# Editing a nanobody against a bacterial thioredoxin

The target is thioredoxin from Bowdeniella nasicola, a member of a family of small redox proteins.

Target sequence: MRLLKKLLGVDKPTVTVEATEETLAELVTARKLVLVDFWATWCGPCTRFSPIFEDVAKSLADDDTVGFVAVDIDQCPQAAAEYGIQSVPTVLAFVDGTPTAQMGPGSRAQLEAFIAKLHGVAGVC

The site combines loops carrying Trp42, Ile73 to Gln75 and Ile85 to Val88 with a helical stretch from Pro77 to Ala81. The binder is a 114-residue nanobody, which meets this surface with its framework and its CDR loops.

Starting nanobody: QVQLQESGGGLVQAGGSLRLSCAASGSSISGNYAGWYRQAPGKQREFVAISYKGGTKYAGSVKGRFTISRDNAKNTVYLQMNSLEPEDTAVYYCNVFDDGRRYWGQGTQVTVSA

In silico complex, binder last:
Amino acid sequence: MRLLKKLLGVDKPTVTVEATEETLAELVTARKLVLVDFWATWCGPCTRFSPIFEDVAKSLADDDTVGFVAVDIDQCPQAAAEYGIQSVPTVLAFVDGTPTAQMGPGSRAQLEAFIAKLHGVAGVC
Amino acid sequence: QVQLQESGGGLVQAGGSLRLSCAASGSSISGNYAGWYRQAPGKQREFVAISYKGGTKYAGSVKGRFTISRDNAKNTVYLQMNSLEPEDTAVYYCNVFDDGRRYWGQGTQVTVSA
């Protein structure tokens, strides 16, 4: 098991799915609750928030009712404009494929509270 | 305080060219995300071109015909539009991100006649 974990790169897997202009629509309907992190490489606060988003995604990796998606606005300018993204980072939450709530950068506890509230709306808790 | 003013729109025949300008005040656009979007009557606003730290990106419908560029000394971003087609008729908006927040201009009308 230890050698197999080394060979599989246990320290590498991200749970968050990177979207493209073409895949985002399917990704936001794939689970009851989908969180989408809109970010950019030039965005300083994104550097601090992206690891938090991924850590929470990993903590919920076994929960098949929630999904975590990332959108680089430099690579997906149409999607960012279509969803009205006015700042980065922004987390936009989709419940049953419908944009329902958003939050800016925050602590892990704030992101977890945001998700918990939305689990109640989605009827998953 | 960030303000964007587009100019250079107008009426042009198909096959013609226009150069749009977007002058920024209240923020330096050097090295930041700057882009052009357009909206035709009855349609959603659509991406045209962006210039960012990693390079440039174009919508497929304008690639090869349009070129985004900057003049950092004038704090201005440009869109050179060549081989214009009637389908390019729209209000063109520039936008920038400054300190992680998006700002839009008021737009400039481009009309391409057959």
């Amino acid at each position: 098991m230890r050698l197999l974990k080394k060979l599989l790169g246990v320290d590498k897997p991200t749970v968050t799915v990177e979207a493209t202009e073409e895949t985002l629509a399917e990704l936001v309907t794939a689970r009851k609750l989908v969180l989408v992190d809109f970010w950019a490489t030039w965005c300083g606060p994104c550097t601090r928030f992206s690891p938090i988003f991924e850590d929470v995604a990993k903590s919920l990796a076994d929960d098949d009712t929630v999904g975590f998606v990332a959108v680089d606005i430099d690579q997906c300018p149409q999607a960012a404009a279509e969803y009205g993204i006015q700042s980065v980072p922004t987390v936009l939450a989709f419940v049953d494929g419908t944009p329902t709530a958003q939050m800016g950068p925050g602590s892990r506890a704030q992101l977890e509270a945001f998700i918990a509230k939305l689990h109640g709306v989605a009827g998953v808790c | 305080q960030v303000q964007l003013q587009e100019s250079g729109g107008g009426l042009v025949q198909a096959g013609g060219s226009l150069r749009l300008s977007c002058a920024a005040s209240g923020s330096s656009i050097s090295g930041n995300y700057a882009g052009w979007y357009r909206q035709a009557p009855g349609k959603q606003r659509e991406f045209v071109a962006i210039s960012y730290k990693g390079g440039t990106k174009y919508a497929g419908s304008v690639k090869g015909r349009f070129t985004i560029s900057r003049d950092n000394a004038k704090n201005t971003v440009y869109l050179q539009m060549n081989s214009l087609e009637p389908e390019d008729t729209a209000v063109y908006y520039c936008n920038v991100f400054d300190d992680g927040r998006r700002y839009w201009g008021q737009g400039t009308q481009v009309t391409v006649s057959a």

Residues are numbered sequentially along each chain, without an antibody numbering scheme. All structures and binding outcomes here are computed predictions, and none has been measured. Each round edits the running best, initially the starting nanobody, and is compared with it.

## Round 1: Lys53Ser

What happens when CDR2's Lys53 becomes a small serine? Predicted binding is weaker. The lysine has no steady contact with the target, yet the serine variant cannot be docked with confidence. The contacts do not explain this loss, and Lys53 stays.

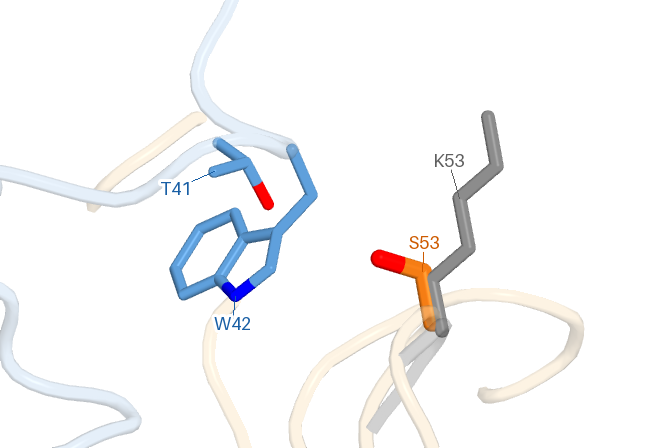
Lys53Ser near target Thr41 and Trp42, with the old side chain gray, the new one orange and target residues blue. Only one of the repeated predictions is pictured each time, with dashes for its possible hydrogen bonds; only those that persist from model to model count as bonds in the text.

## Round 2: Arg102Tyr

How does tyrosine fare in place of Arg102 in CDR3? It brings a large predicted loss. Arginine hydrogen-bonds to the backbone of target Ile85 and lies against Gln86, with which it also shares a backbone-to-backbone hydrogen bond. Tyrosine yields no reliable pose, perhaps because a rigid ring cannot reproduce arginine's flexible reach.

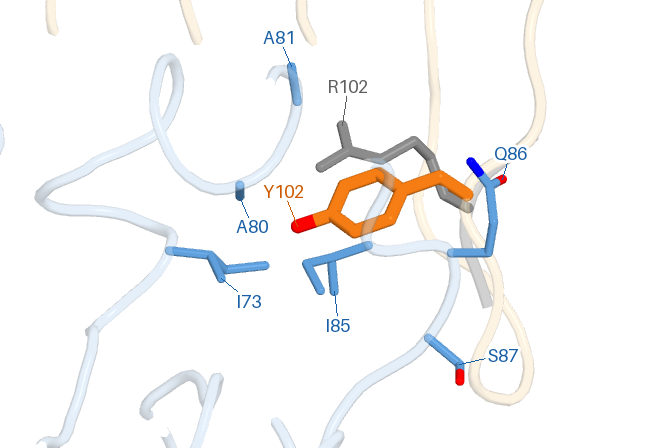
Arg102Tyr laid onto the earlier pose, near target Ile85, Gln86 and Ser87.

## Round 3: Lys57Tyr

What does an aromatic ring do at position 57 of CDR2? Lys57Tyr is expected to reduce affinity sharply. The lysine rests against target Gln75 and Pro77, while the tyrosine variant has no dependable placement. A slender, flexible chain may suit this spot better than a broad ring.

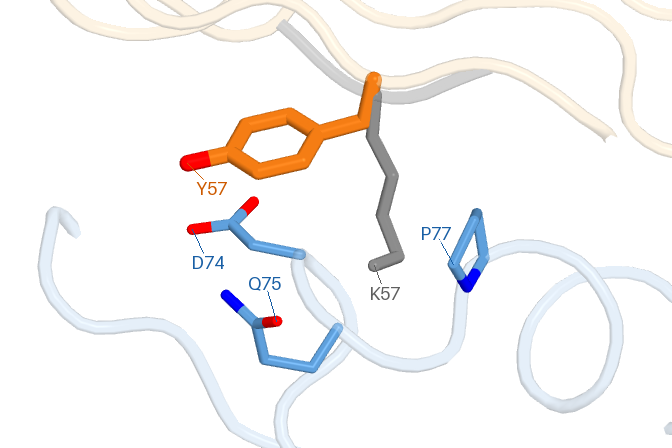
Lys57Tyr laid onto the earlier pose, beside target Asp74, Gln75 and Pro77.

## Round 4: Arg101Lys

Does it matter which basic residue occupies position 101 in CDR3? With Arg101Lys, predicted binding is essentially unchanged. Both side chains only graze target Gln86 and Ser87, and both are long and positive, which probably makes them interchangeable here. The running best keeps arginine.

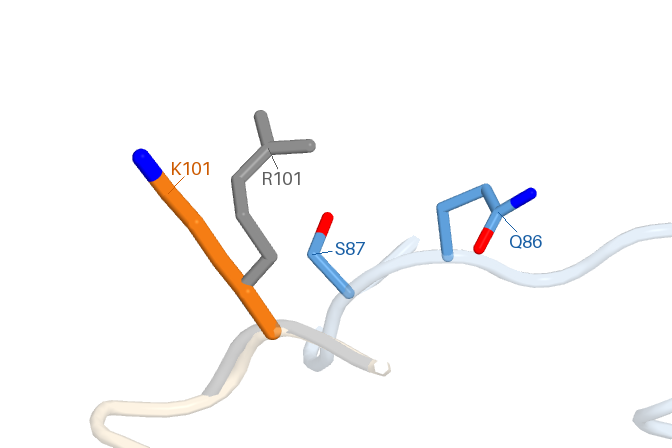
Arg101Lys beside target Gln86 and Ser87.

## Round 5: Lys57Ala

And if the binder's Lys57 is trimmed to alanine? Predicted binding is much weaker, and the docking becomes uncertain. A methyl group probably cannot reach target Gln75 and Pro77 as lysine does. Since alanine and tyrosine both fare poorly, excess bulk cannot be the whole explanation.

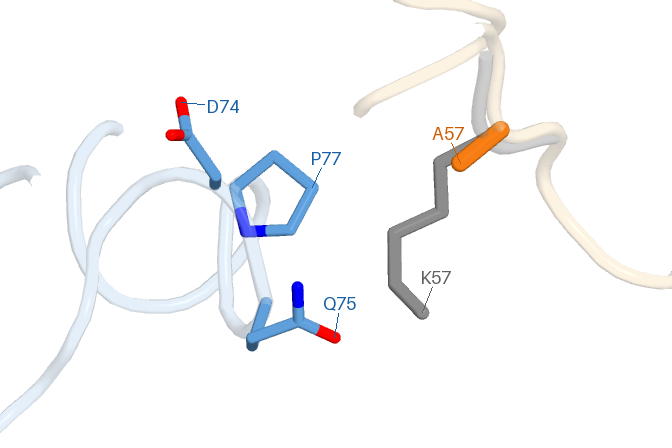
Lys57Ala laid onto the earlier pose, beside target Asp74, Gln75 and Pro77.

## Round 6: Arg102Trp

How does tryptophan compare with the binder's Arg102? The result is a steep predicted loss. No convincing complex replaces the one in which arginine engages target Ile85 and Gln86. Tryptophan, like tyrosine, can donate a hydrogen bond, so arginine's shape or charge may be what matters.

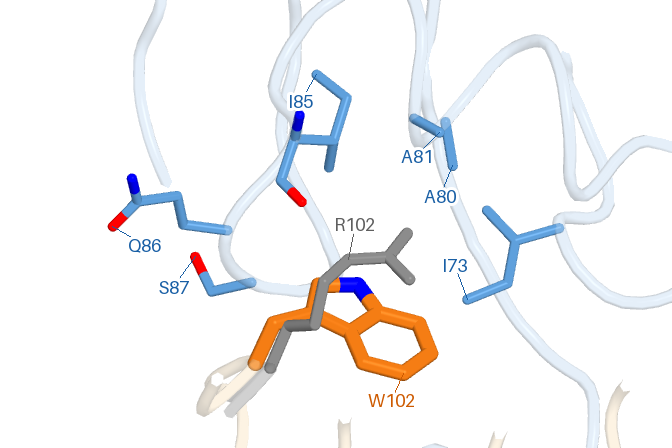
Arg102Trp laid onto the earlier pose, near target Ile85, Gln86 and Ser87.

## Round 7: Tyr33Leu

What follows when CDR1's Tyr33 becomes leucine? The edit is expected to reduce affinity greatly. Tyrosine leans on target Trp42, whereas leucine leaves the binder without a trustworthy pose. Leucine has neither a ring nor a polar group, so hydrophobicity alone seems insufficient here.

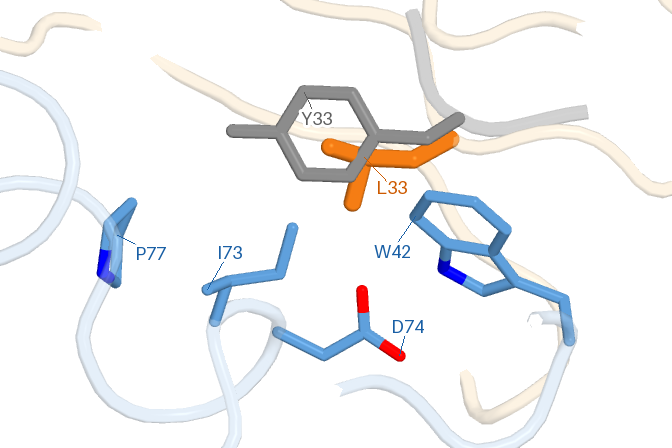
Tyr33Leu among target Trp42, Ile73, Asp74 and Pro77.

## Round 8: Phe97Tyr

What difference does a hydroxyl on CDR3's Phe97 make? Phe97Tyr produces a large predicted loss. Phenylalanine nestles against target Trp42, Ile73 and Ser87, but the tyrosine variant finds no assured position. The hydroxyl may be pushed into a largely nonpolar patch, giving up water without finding a partner.

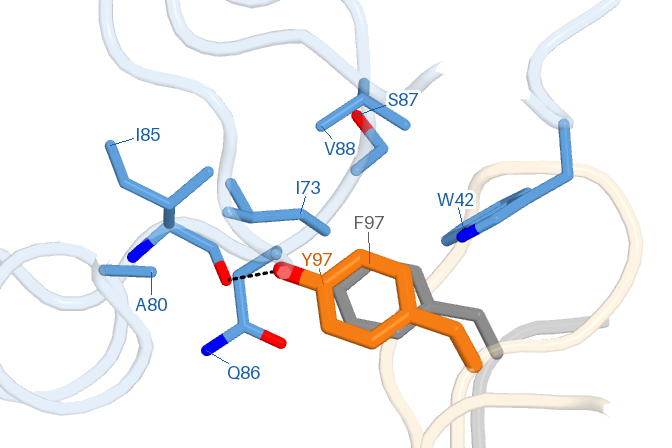
Phe97Tyr with target residues including Trp42, Ile73, Ser87 and Val88.

## Round 9: Tyr33Lys

How does a positive charge fare at binder position 33? With Tyr33Lys, predicted binding is far weaker. Tyrosine's contact with target Trp42 gives way to an unresolved pose. Although target Asp74 is nearby, an opposite charge is apparently not enough, and lysine may be too long to meet it well.

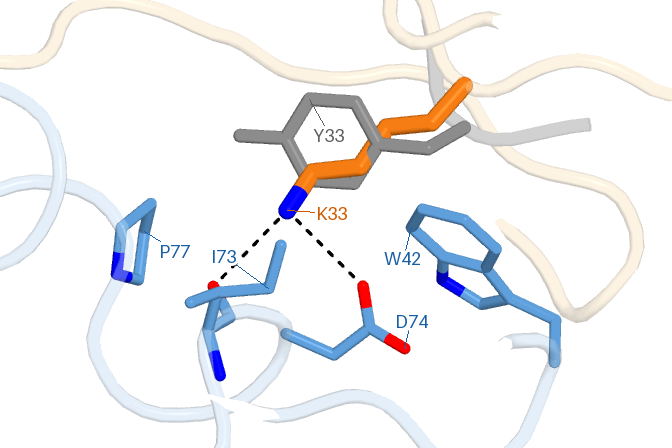
Tyr33Lys among target Trp42, Ile73, Asp74 and Pro77.

## Round 10: Tyr33Asn

What about a short amide at the same position? Tyr33Asn delivers a large predicted gain and becomes the running best. Asparagine keeps the contact with target Trp42 and adds a hydrogen bond to Asp74. Elsewhere, the binder's Tyr37 loses its hydrogen bond to the backbone of target Pro77.

The amide seems to put a donor at the right distance from the aspartate. Leucine is similar in size but cannot donate, while lysine and tyrosine carry their donors farther out.

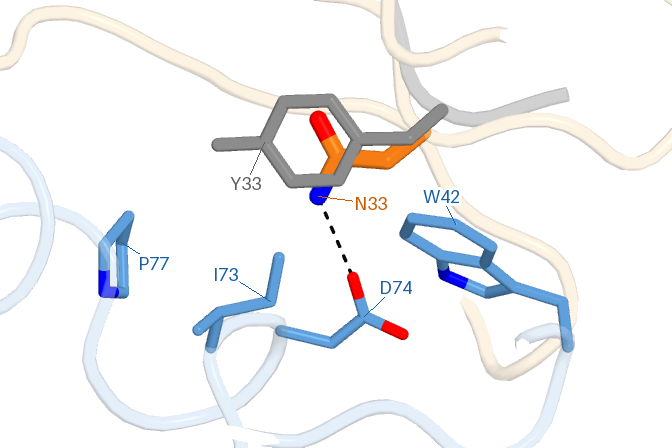
Tyr33Asn among target Trp42, Ile73, Asp74 and Pro77.

## Round 11: Gly100Trp

With Asn33 carried forward, what does tryptophan do in place of CDR3's Gly100? It causes a heavy predicted loss. Glycine forms a backbone-to-backbone hydrogen bond with target Val88, and the variant cannot be placed reliably. Such a close approach may leave no room for a ring.

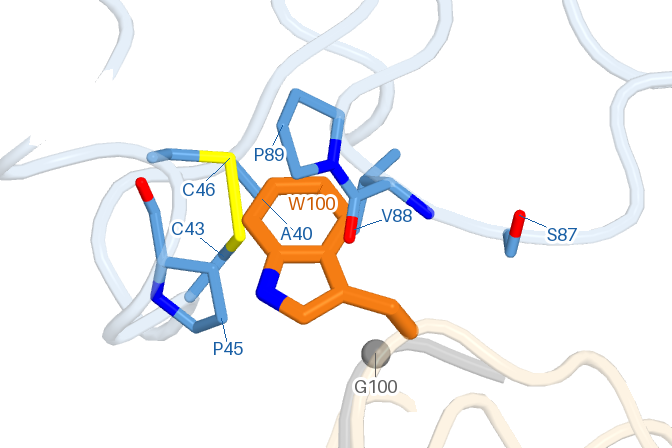
Gly100Trp laid onto the earlier pose, near target Cys43, Pro45, Val88 and Pro89.

## Round 12: Lys57Glu

What is the effect of reversing the charge at binder position 57? Lys57Glu is expected to reduce affinity substantially. In the running best, lysine lies against target Gln75, while glutamate gives no credible pose. Repulsion from nearby target Asp74 could contribute, though it would not explain the losses with neutral residues.

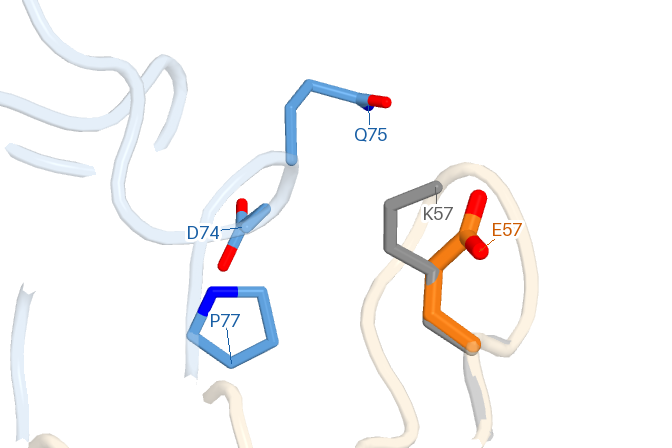
Lys57Glu laid onto the earlier pose, beside target Asp74, Gln75 and Pro77.

## Round 13: Arg101Phe

How does the binder respond to phenylalanine in place of Arg101? Predicted binding is much weaker, and the pose is in doubt. Arginine only brushes target Gln86 and Ser87, so direct contacts explain little. Because lysine was tolerated earlier, this position may need a positive or flexible side chain.

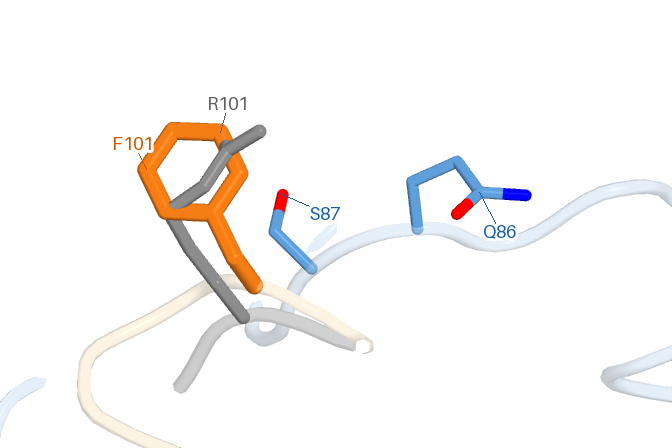
Arg101Phe laid onto the earlier pose, beside target Gln86 and Ser87.

## Round 14: Gly100Leu

What does a medium-sized side chain do at binder position 100? Gly100Leu brings a large predicted loss. Glycine's backbone bond to target Val88 is replaced by no clear docking arrangement. Leucine is smaller than tryptophan, but its branched chain may still hold the backbones apart.

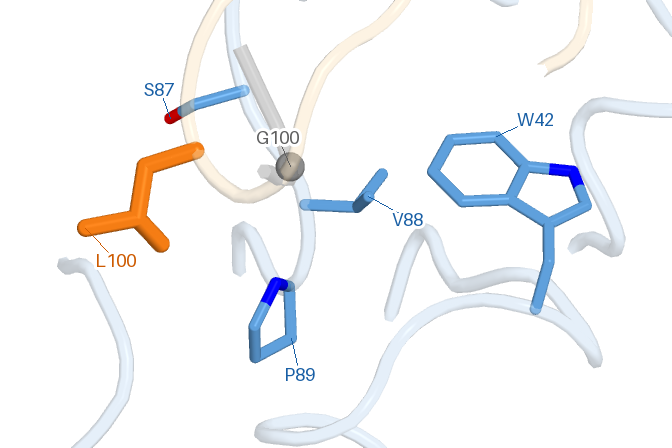
Gly100Leu laid onto the earlier pose, near target Trp42, Ser87, Val88 and Pro89.

## Round 15: Gly100Met

Does an unbranched chain behave differently there? Gly100Met also makes predicted binding far weaker. Where glycine pairs with target Val88, methionine leaves the complex poorly defined. Side-chain flexibility does not appear to make up for the added volume.

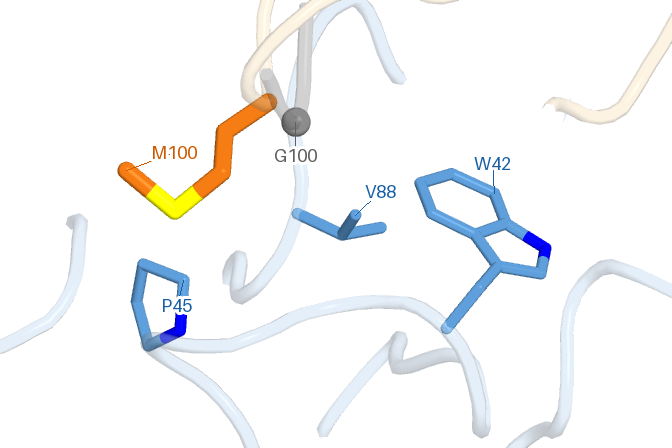
Gly100Met laid onto the earlier pose, near target Trp42, Pro45 and Val88.

## Round 16: Gly100Lys

And a charged residue in that spot? Gly100Lys is expected to reduce affinity severely, with no reliable pose to preserve the bond to target Val88. Aromatic, branched, flexible and charged replacements all fare alike. That suggests a need for glycine's tiny size, or for the backbone angles it readily adopts.

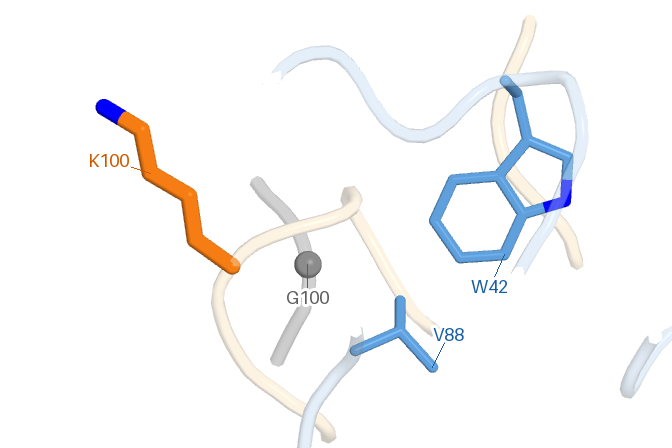
Gly100Lys laid onto the earlier pose, near target Trp42 and Val88.

## Round 17: Lys57His

How does histidine compare with the binder's Lys57? It gives a large predicted loss. The binder shifts, and where lysine touched target Gln75, histidine contacts and hydrogen-bonds to Gln78 and Glu82.

The binder's Tyr37 trades its packing on target Ala81 for packing on Gly84 and hydrogen bonds to the backbones of both. Meanwhile, binder Asn33 loses target Trp42 and Asp74. The new bonds apparently do not compensate for those abandoned contacts.

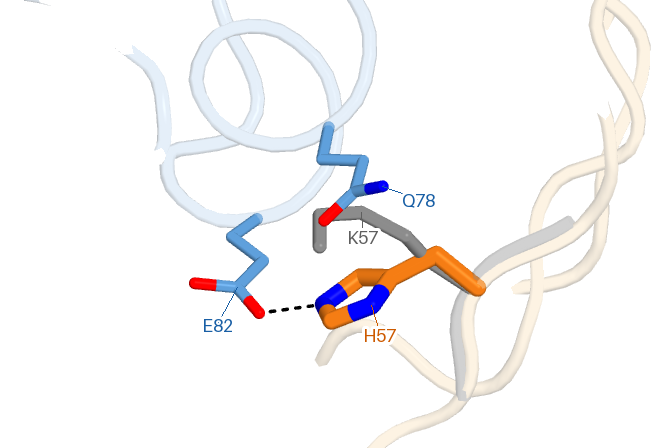
Lys57His with the old binder laid onto the new pose, beside target Gln78 and Glu82.

## Round 18: Phe97Trp

What does a larger ring system do at binder position 97? Phe97Trp yields a clear predicted gain and becomes the running best. In the Asn33 design, phenylalanine touches target Trp42 and Ile73. Tryptophan keeps both and extends to Ile85, Gln86, Ser87 and Val88, although binder Asn33 stops touching Trp42.

The indole probably fills this patch more completely, adding broad surface without tyrosine's protruding hydroxyl.

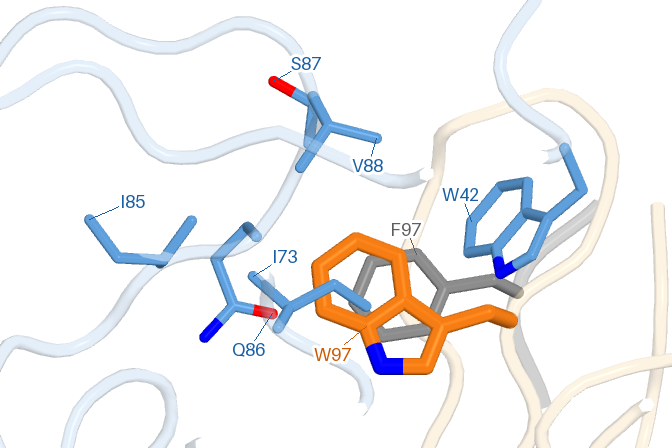
Phe97Trp among target Trp42, Ile73, Ile85, Gln86, Ser87 and Val88.

## The resulting design

The best design overall carries Tyr33Asn and Phe97Trp. Its predicted binding is far stronger than the starting nanobody's, and its interface is modelled with confidence.

Final nanobody: QVQLQESGGGLVQAGGSLRLSCAASGSSISGNNAGWYRQAPGKQREFVAISYKGGTKYAGSVKGRFTISRDNAKNTVYLQMNSLEPEDTAVYYCNVWDDGRRYWGQGTQVTVSA

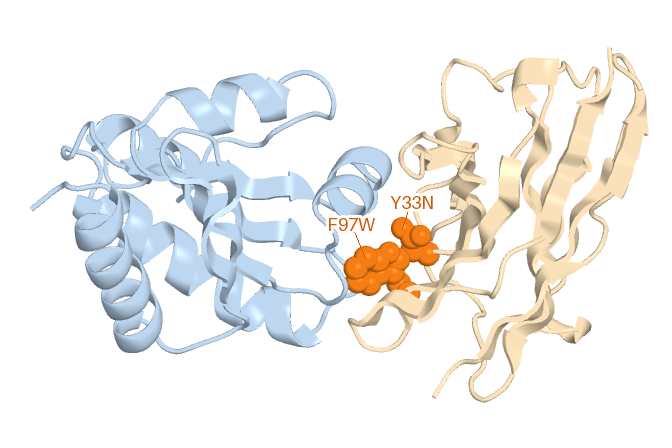
The final complex, with the target pale blue, the binder pale orange and the side chains of Asn33 and Trp97 as orange spheres.

## What this target wants from a binder

The predictions favor a broad aromatic side chain at binder position 97, with tryptophan spanning target Trp42, Ile73 and the Ile85 to Val88 loop. At position 33 they favor a short, neutral hydrogen-bond donor, asparagine, facing target Asp74.

They also favor keeping CDR3's backbone pairing, with Gly100 against target Val88 and Arg102 against Gln86, where the arginine also bonds to Ile85. Position 101 accepts arginine or lysine. In CDR2, Lys57 beside target Gln75 outperforms every replacement tried, and Lys53 is preferred to serine despite lacking a steady contact.

The binder's Tyr37, Phe47, Ile50 and Tyr52 complete the interface, together covering target Asp74, Gln75, Pro77, Gln78 and Ala81. They are never edited, so their preferences remain unknown.

The predictions argue against bulk at binder position 100, aromatic rings at 57, 101 and 102, alanine or glutamate at 57, leucine or lysine at 33, and tyrosine at 97.